# Mutating a minibinder against 8-oxo-dGTP diphosphatase

The target is a bacterial 8-oxo-dGTP diphosphatase.

Target sequence: MPEETKLLKVVAGIVLRGRTALFAQRPAGKSYAGQWEFPGGKAEPGECLCEALQRELMEELRIRPLKFRLWKAITKSYTRTRIRLYFYIIPEFEGTPNACEGQQIAWLLPQHALDLPLLAADVPIVRALAFEIERC

Starting binder sequence: ELLEDDEGWVIVDFENGTWYYSDASGKIPYSGRFSDLLEEYDLDLDLNDPEGAEFFVDFIESLAEEFEQ

The two are predicted to dock like this:
């Protein structure tokens, strides 16, 4: 085994408004340009996951989560890297989302978001969210 | 031989209190409920606490690695 495998922790916010969730489209010039995802980003060294979630949402959208809970975590292993995505449900937030990093944003019903080019890791999460929202 | 490609997934579902490991072929050789793990390994964790939840994710991942041996 390699002596050291890096773990990249990524937080993602499922910001809810009614039966819709907020999605962001990766801008030109970035990896996976044009793909849609839940807003979020990498946790910084020494930063807890809650701090990372709050910071990323403020930087990207100028919103502050008022209530949030860890919904699902997915870990995918690659040769020398593990990527762990922590998806938080955010039913309440303060502020009006404003795309601060050149991305497009949209409030979408999760089942409609499945018709967009979603980032691969988000697809099963969006599918699960669509199922939960349709049950309610 | 130990191939570390993008074959496996560890999924931890806090909504339903379940976890699973999916291998490269799409099979799910290991899965379970949080309650079974907490009881079997005598874990005293508060999964509503962020640190407890993060520890539990680490624990499940380590357990999945042992199953791969």
């Amino acid at each position: 085994m390699p002596e050291e495998t890096k773990l990249l922790k990524v937080v993602a916010g499922i910001v809810l408004r009614g039966r819709t969730a907020l999605f962001a489209q990766r801008p030109a010039g970035k990896s996976y340009a044009g793909q849609w995802e839940f807003p979020g980003g990498k946790a910084e060294p020494g930063e807890c996951l809650c701090e990372a979630l709050q910071r990323e949402l403020m930087e990207e959208l100028r919103i502050r989560p008022l209530k949030f809970r860890l919904w699902k975590a997915i870990t995918k292993s690659y040769t020398r890297t593990r990527i762990r995505l922590y998806f938080y449900i955010i039913p309440e937030f303060e502020g009006t989302p404003n795309a601060c990093e050149g991305q497009q944003i949209a409030w979408l019903l999760p089942q409609h978001a499945l018709d967009l080019p979603l980032l691969a890791a988000d697809v099963p999460i969006v599918r699960a969210l669509a199922f939960e929202i349709e049950r309610c | 031989e130990l191939l570390e490609d993008d074959e496996g997934w560890v999924i931890v579902d806090f909504e339903n209190g379940t976890w699973y490991y999916s291998d490269a072929s799409g099979k799910i050789p290991y899965s379970g409920r949080f309650s079974d793990l907490l009881e079997e390994y005598d874990l005293d964790l508060d999964l509503n606490d962020p640190e407890g939840a993060e520890f539990f994710v680490d624990f499940i991942e380590s357990l999945a690695e042992e199953f791969e041996q």

All structures and effects described here are computed predictions, not measurements.

## Val12Met + Asn16Tyr + Glu54Trp

Problem: How does the starting binder, the first parent sequence, respond to Val12Met + Asn16Tyr + Glu54Trp?

Solution: Predicted binding is much weaker, and the variant, which cannot be placed reliably, is dropped. In the parent sequence, Val12 pairs its backbone with target Ala73, Asn16 grazes target Lys72, and Glu54 in helix 2 touches target Leu49 and forms a salt bridge with target Lys9. Tryptophan cannot keep that bridge, but any of the mutations could be responsible.

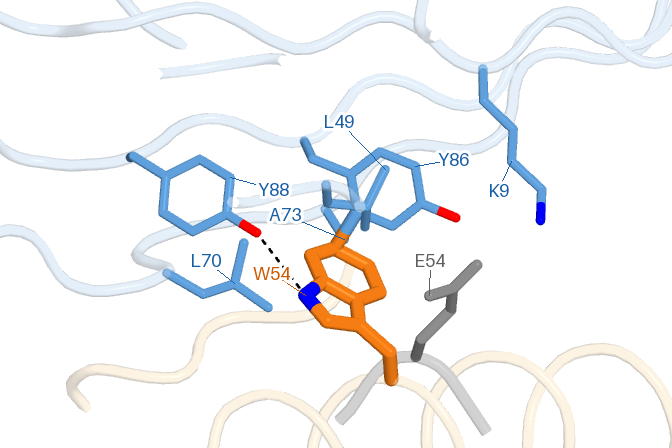
Glu54Trp near target Lys9 and Leu49, with the old side chain gray, the new one orange and target residues blue. Here and below, any dashes link polar atoms that lie close in one sampled model; the text goes by what most predictions agree on, which may be fewer bonds.

## Val57Ala

Problem: What does Val57Ala do in helix 2?

Solution: It is predicted to weaken binding, so valine stays. Val57 rests against target Ala73 and Arg84, whereas the variant has no dependable placement. Alanine is probably too small to fill that space.

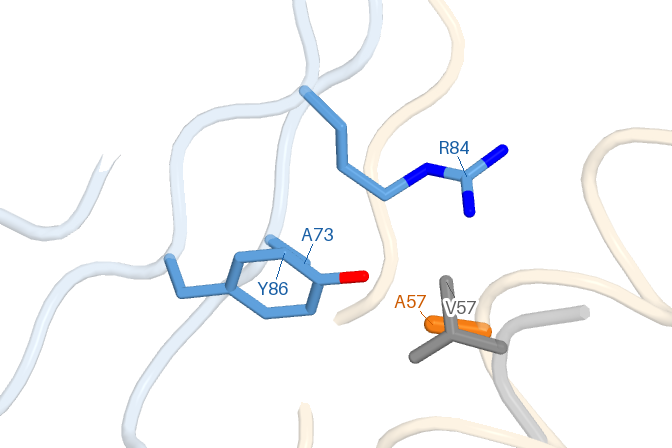
Val57Ala beside target Ala73, Arg84 and Tyr86.

## Ile11Val

Problem: Does shortening a strand 1 side chain with Ile11Val matter?

Solution: The mutation is predicted to be neutral, and the parent sequence stands. Either residue contacts target Ile74, suggesting that the extra methyl group adds little. Binder Asp5 gains a hydrogen bond to target Thr79 without evident benefit.

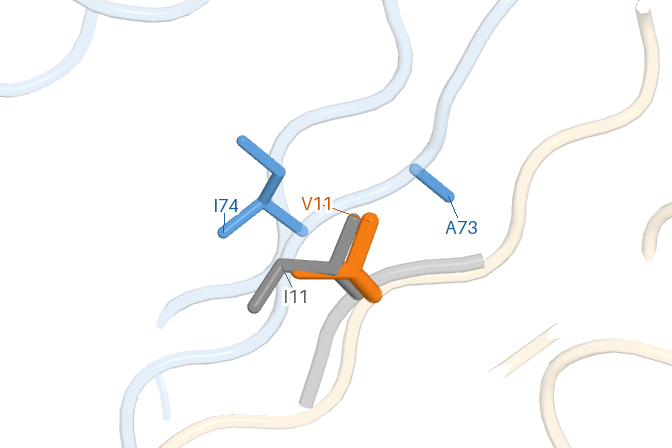
Ile11Val beside target Ala73 and Ile74.

## Asp13Leu

Problem: What happens when Asp13Leu makes a strand 1 position nonpolar?

Solution: The calculation strongly disfavors it, and aspartate is retained. Asp13 lies against target Lys72 and forms a salt bridge with it. Leucine offers that lysine no opposite charge, which may be part of why no reliable complex emerges.

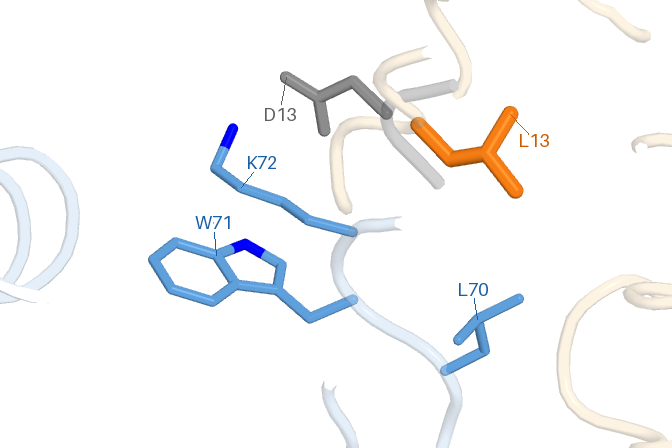
Asp13Leu near target Trp71 and Lys72.

## Phe14Met

Problem: How does Phe14Met fare in the loop after strand 1?

Solution: Predicted binding is weaker, so the variant is set aside. Both residues touch target Leu70 and Trp71 and share a backbone hydrogen bond with the latter. Binder Asp58 gains links to target Lys9 and Tyr86, while binder Val57 loses target Arg84. A rigid aromatic ring may fit this patch better than a flexible chain.

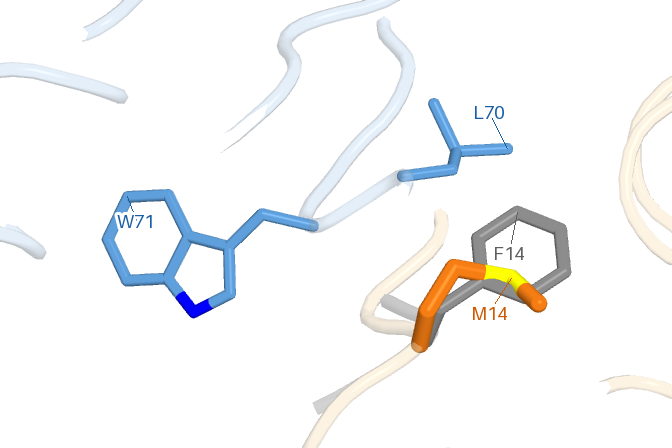
Phe14Met against target Leu70 and Trp71.

## Glu61Asp

Problem: What follows when Glu61Asp shortens an acidic side chain in helix 2?

Solution: It is predicted to strengthen binding and enters the parent sequence. Asp61 keeps the contact with target Thr75 and the salt bridges with target Arg82 and Arg84. Its packing moves from Arg82 to Arg84, and it adds a backbone hydrogen bond with Arg82. The shorter chain may hold its charge more steadily, offsetting the lost contacts of binder Pro50 with target Cys50 and binder Glu54 with target Lys9.

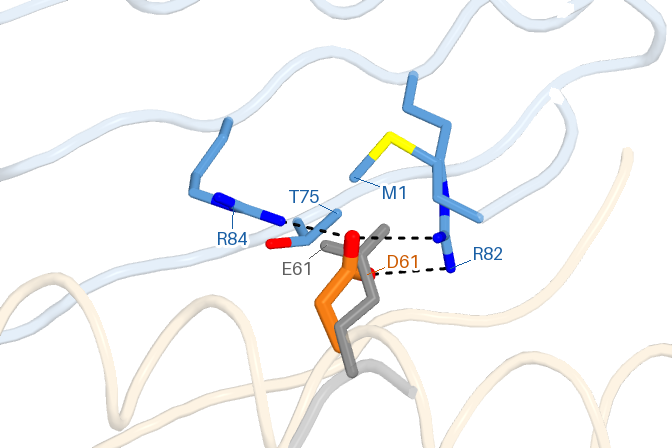
Glu61Asp among target Thr75, Arg82 and Arg84.

## Leu2Val

Problem: Does Leu2Val, near the binder's N terminus, have an effect?

Solution: Predicted binding is essentially unchanged, and leucine stays. Neither residue touches the target consistently. The salt bridge between binder Glu54 and target Lys9 returns, with no apparent gain.

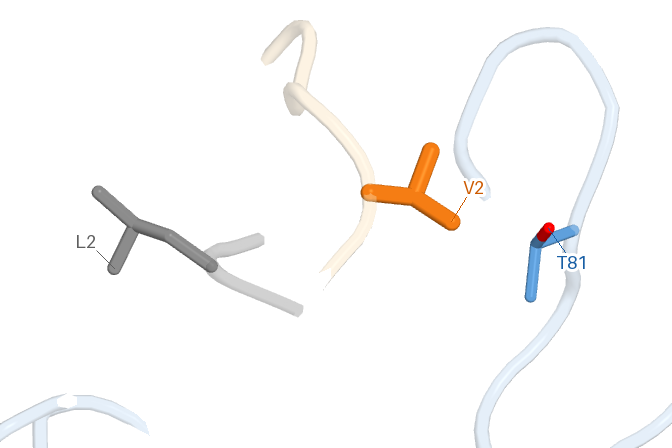
Leu2Val near target Thr81, with the old binder laid onto the new pose.

## Glu1Trp + Asp13Trp + Glu68Thr

Problem: What comes of replacing three acidic residues through Glu1Trp + Asp13Trp + Glu68Thr?

Solution: The combination is predicted to be highly deleterious and is discarded, with no trustworthy complex to inspect. At the binder's ends, Glu1 only brushes target Leu8, Tyr32 and Thr81, and Glu68 grazes target Ser77. Replacing Asp13, the partner of target Lys72, is the likeliest cause given Asp13Leu, although this variant does not isolate it.

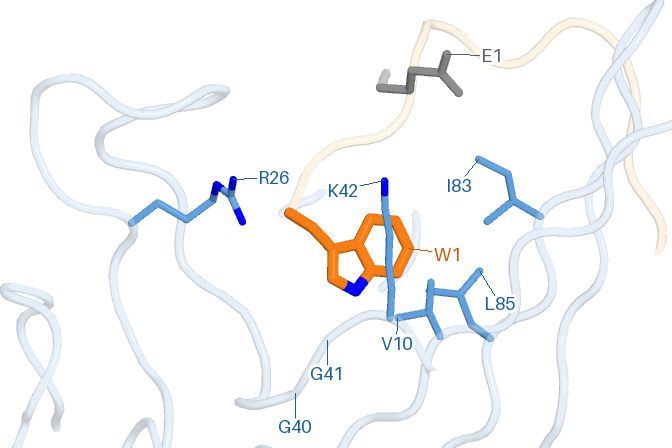
Glu1Trp near target Arg26, Lys42 and Ile83, with the variant laid onto the earlier design's pose.

## Trp9Ser

Problem: How does strand 1 respond to Trp9Ser, which swaps a large ring for a small polar group?

Solution: The calculation favors this variant, making it the parent sequence. Trp9 lay against target Ile74, Lys76 and Ala121, whereas Ser9 hydrogen bonds to Lys76. Binder Glu7 gains a backbone hydrogen bond with target Ser77, and binder Ile11 settles against target Ile74. Removing bulk plausibly lets the binder and target strands pair further along their edges.

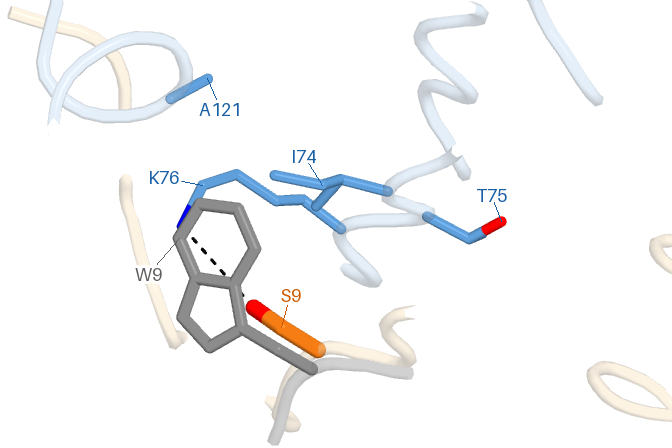
Trp9Ser near target Ile74, Lys76 and Ala121.

## Leu3Phe + Val12Thr + Phe14Arg

Problem: What is the effect of Leu3Phe + Val12Thr + Phe14Arg?

Solution: Predicted binding is far weaker, and the parent sequence is kept. There, Leu3 touches target Tyr78, Val12 pairs with target Ala73, and Phe14 covers target Leu70 and Trp71. A charged arginine may suit that nonpolar patch poorly, but the variant's placement is uncertain and the mutations cannot be separated.

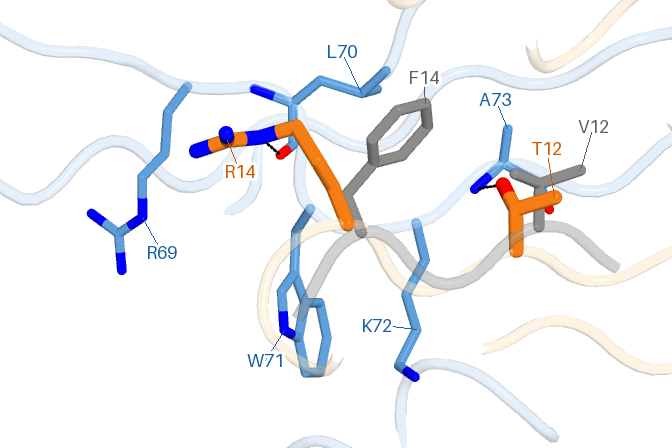
Phe14Arg and Val12Thr along target Arg69 to Ala73.

## Asp6Leu

Problem: What does Asp6Leu do in the loop before strand 1?

Solution: It is predicted to be neutral and is not adopted. Asp6 touched target Tyr78, while Leu6 reaches target Ile74 and Pro124 as the binder shifts. New contacts, including a salt bridge from binder Asp5 to target Arg127, appear to balance the lost backbone bonds from binder Glu7 and Gly8 to target Ser77.

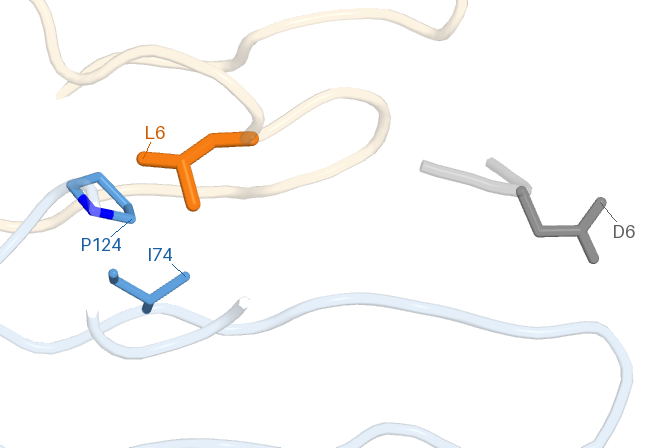
Asp6Leu near target Ile74 and Pro124, with the old binder laid onto the new pose.

## Glu1Met + Glu7Leu + Asp13Glu

Problem: How does Glu1Met + Glu7Leu + Asp13Glu compare with the parent sequence?

Solution: It is heavily disfavored by the calculation and is dropped, lacking a reliable placement. In the parent sequence, Glu1 touches target Tyr32, Glu7 lies along target Ser77 and Tyr78, and Asp13 bridges to target Lys72. Glu13 preserves the charge, so length may matter there, but the other mutations could also explain the loss.

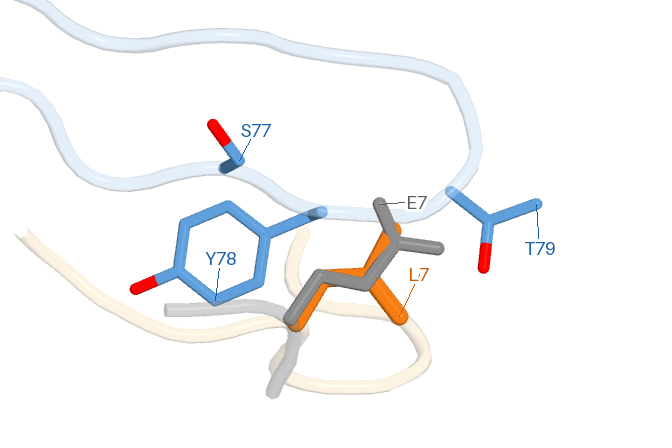
Glu7Leu beside target Ser77, Tyr78 and Thr79.

## Leu3Arg + Ile11Val + Ala64Met

Problem: What results from Leu3Arg + Ile11Val + Ala64Met?

Solution: Predicted binding is stronger, and all three mutations are carried forward. Arg3 still touches target Tyr78, Val11 still touches target Ile74, and position 64 in helix 2 has no lasting contact before or after. Binder Asp5 and Ser9 gain packing against target Tyr78 and Lys76, respectively, which may help. No single mutation earns the credit, and Ile11Val alone was neutral in an earlier background.

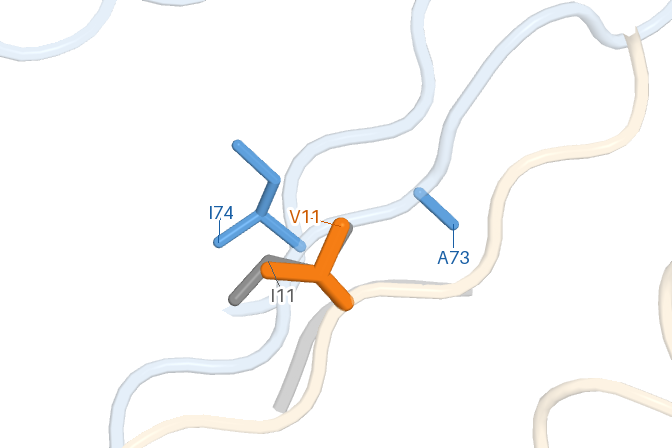
Ile11Val next to target Ala73 and Ile74.

## Asp61Glu

Problem: What happens when Asp61Glu restores the longer acid in this background?

Solution: The reversal is predicted to be deleterious, so Asp61 remains. Both residues hydrogen bond to target Thr75 and form salt bridges with target Arg82 and Arg84. The contacts do not explain the difference, though it agrees with the earlier preference for aspartate.

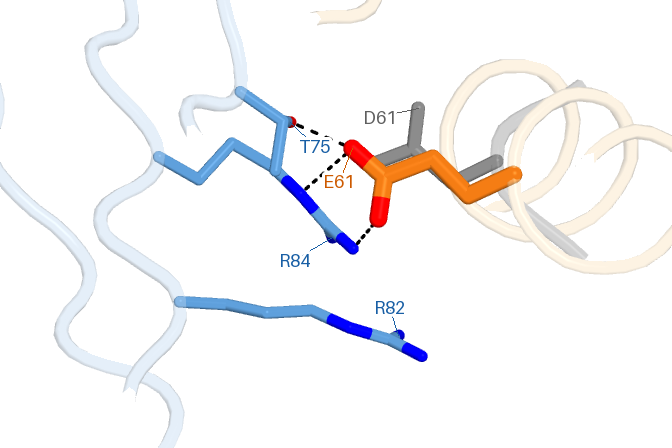
Asp61Glu among target Thr75, Arg82 and Arg84.

## Asp13Ala + Phe14Leu + Asp61Tyr

Problem: How does the binder fare with Asp13Ala + Phe14Leu + Asp61Tyr?

Solution: Together they are predicted to weaken binding, and none is kept. Ala13 touches target Lys72 without a salt bridge, and Leu14 keeps its backbone bond to target Trp71 but no longer packs against it. Tyr61 hydrogen bonds to target Ala73 and Thr75, giving up the salt bridges with target Arg82 and Arg84. Any of these losses may contribute. A complex is still modelled, so the salt bridge at position 13 is not indispensable for docking.

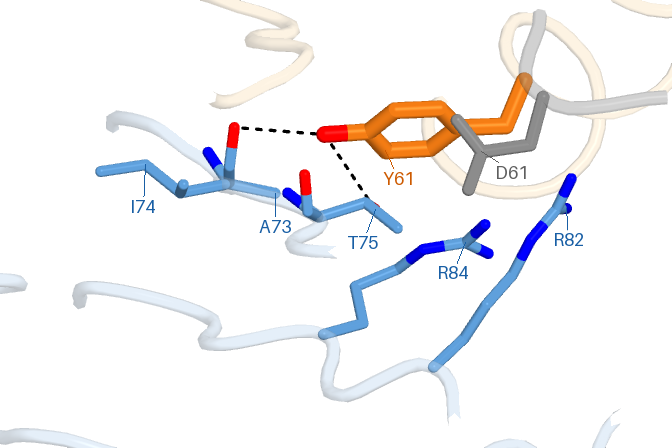
Asp61Tyr near target Ala73, Thr75, Arg82 and Arg84.

## Phe14Trp

Problem: Does enlarging the aromatic side chain through Phe14Trp make a difference?

Solution: Predicted binding stays about level, and phenylalanine is retained. Trp14 preserves the contacts with target Leu70 and Trp71 and adds target Lys72 and Ala73. Meanwhile, binder Val57 loses target Ala73 and binder Asp61 loses its bridge to target Arg82, so gains and losses may cancel.

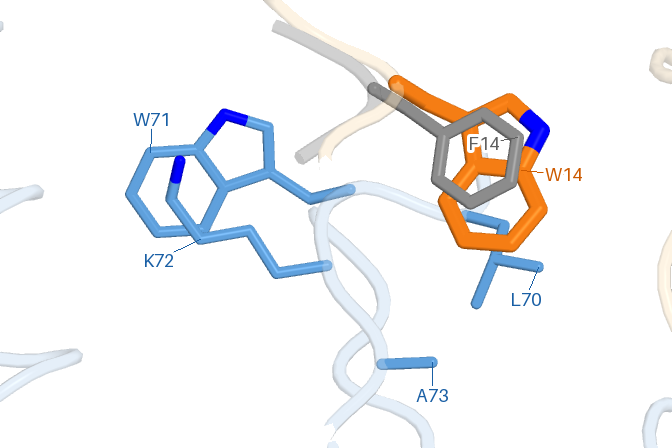
Phe14Trp along target Leu70 to Ala73.

## Arg3Lys + Asp13Glu + Glu65Gln

Problem: What do the conservative mutations Arg3Lys + Asp13Glu + Glu65Gln do together?

Solution: They are predicted to weaken binding greatly and are rejected, with no dependable complex found. In the parent sequence, Arg3 touches target Tyr78, while Asp13 and Glu65 form salt bridges with target Lys72 and Arg82, respectively. Both variants containing Asp13Glu fare very poorly, which casts suspicion on it, but the charge lost at position 65 could also matter.

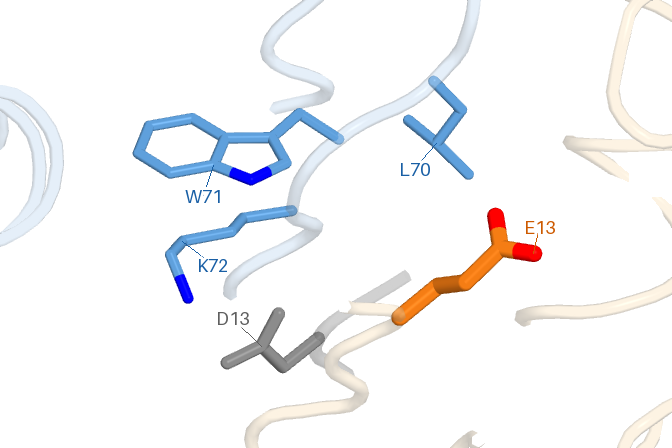
Asp13Glu near target Trp71 and Lys72.

## Leu3Arg + Trp9Ser + Ile11Val + Glu61Asp + Ala64Met

The best design overall carries these five mutations. Its interface is modelled with confidence, and its predicted binding is far stronger than that of the starting binder.

Final sequence: ELREDDEGSVVVDFENGTWYYSDASGKIPYSGRFSDLLEEYDLDLDLNDPEGAEFFVDFIDSLMEEFEQ

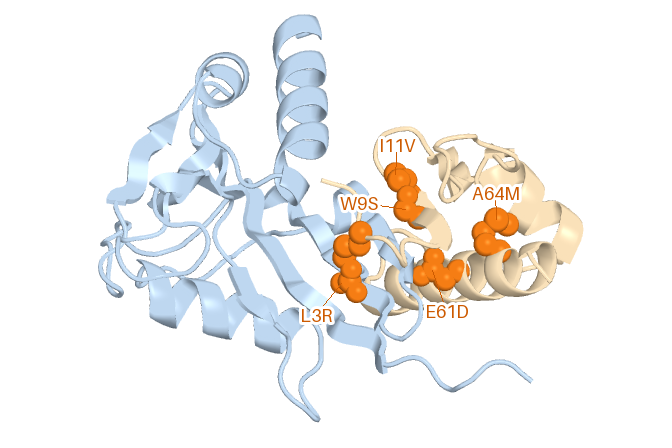
The final complex, with the target pale blue, the binder pale orange and side chains that differ from the start as orange spheres.

## What this target wants from a binder

The predictions favor a binder strand whose backbone pairs with the target from Trp71 to Thr79. Along it, they prefer a small serine to tryptophan at position 9 and accept isoleucine or valine at 11, against target Ile74. They favor aspartate at 13, facing target Lys72, and an aromatic residue at 14, over target Leu70 and Trp71.

In helix 2, they prefer valine to alanine at 57, and aspartate to glutamate at 61, beside target Arg82 and Arg84. Binder Glu54, Asp58 and Glu65 add modelled salt bridges, although none is tested alone.

The calculations argue against replacing Asp13, removing the ring at 14, shrinking Val57 or lengthening Asp61. New contacts bring little predicted benefit when they displace existing backbone pairing or salt bridges.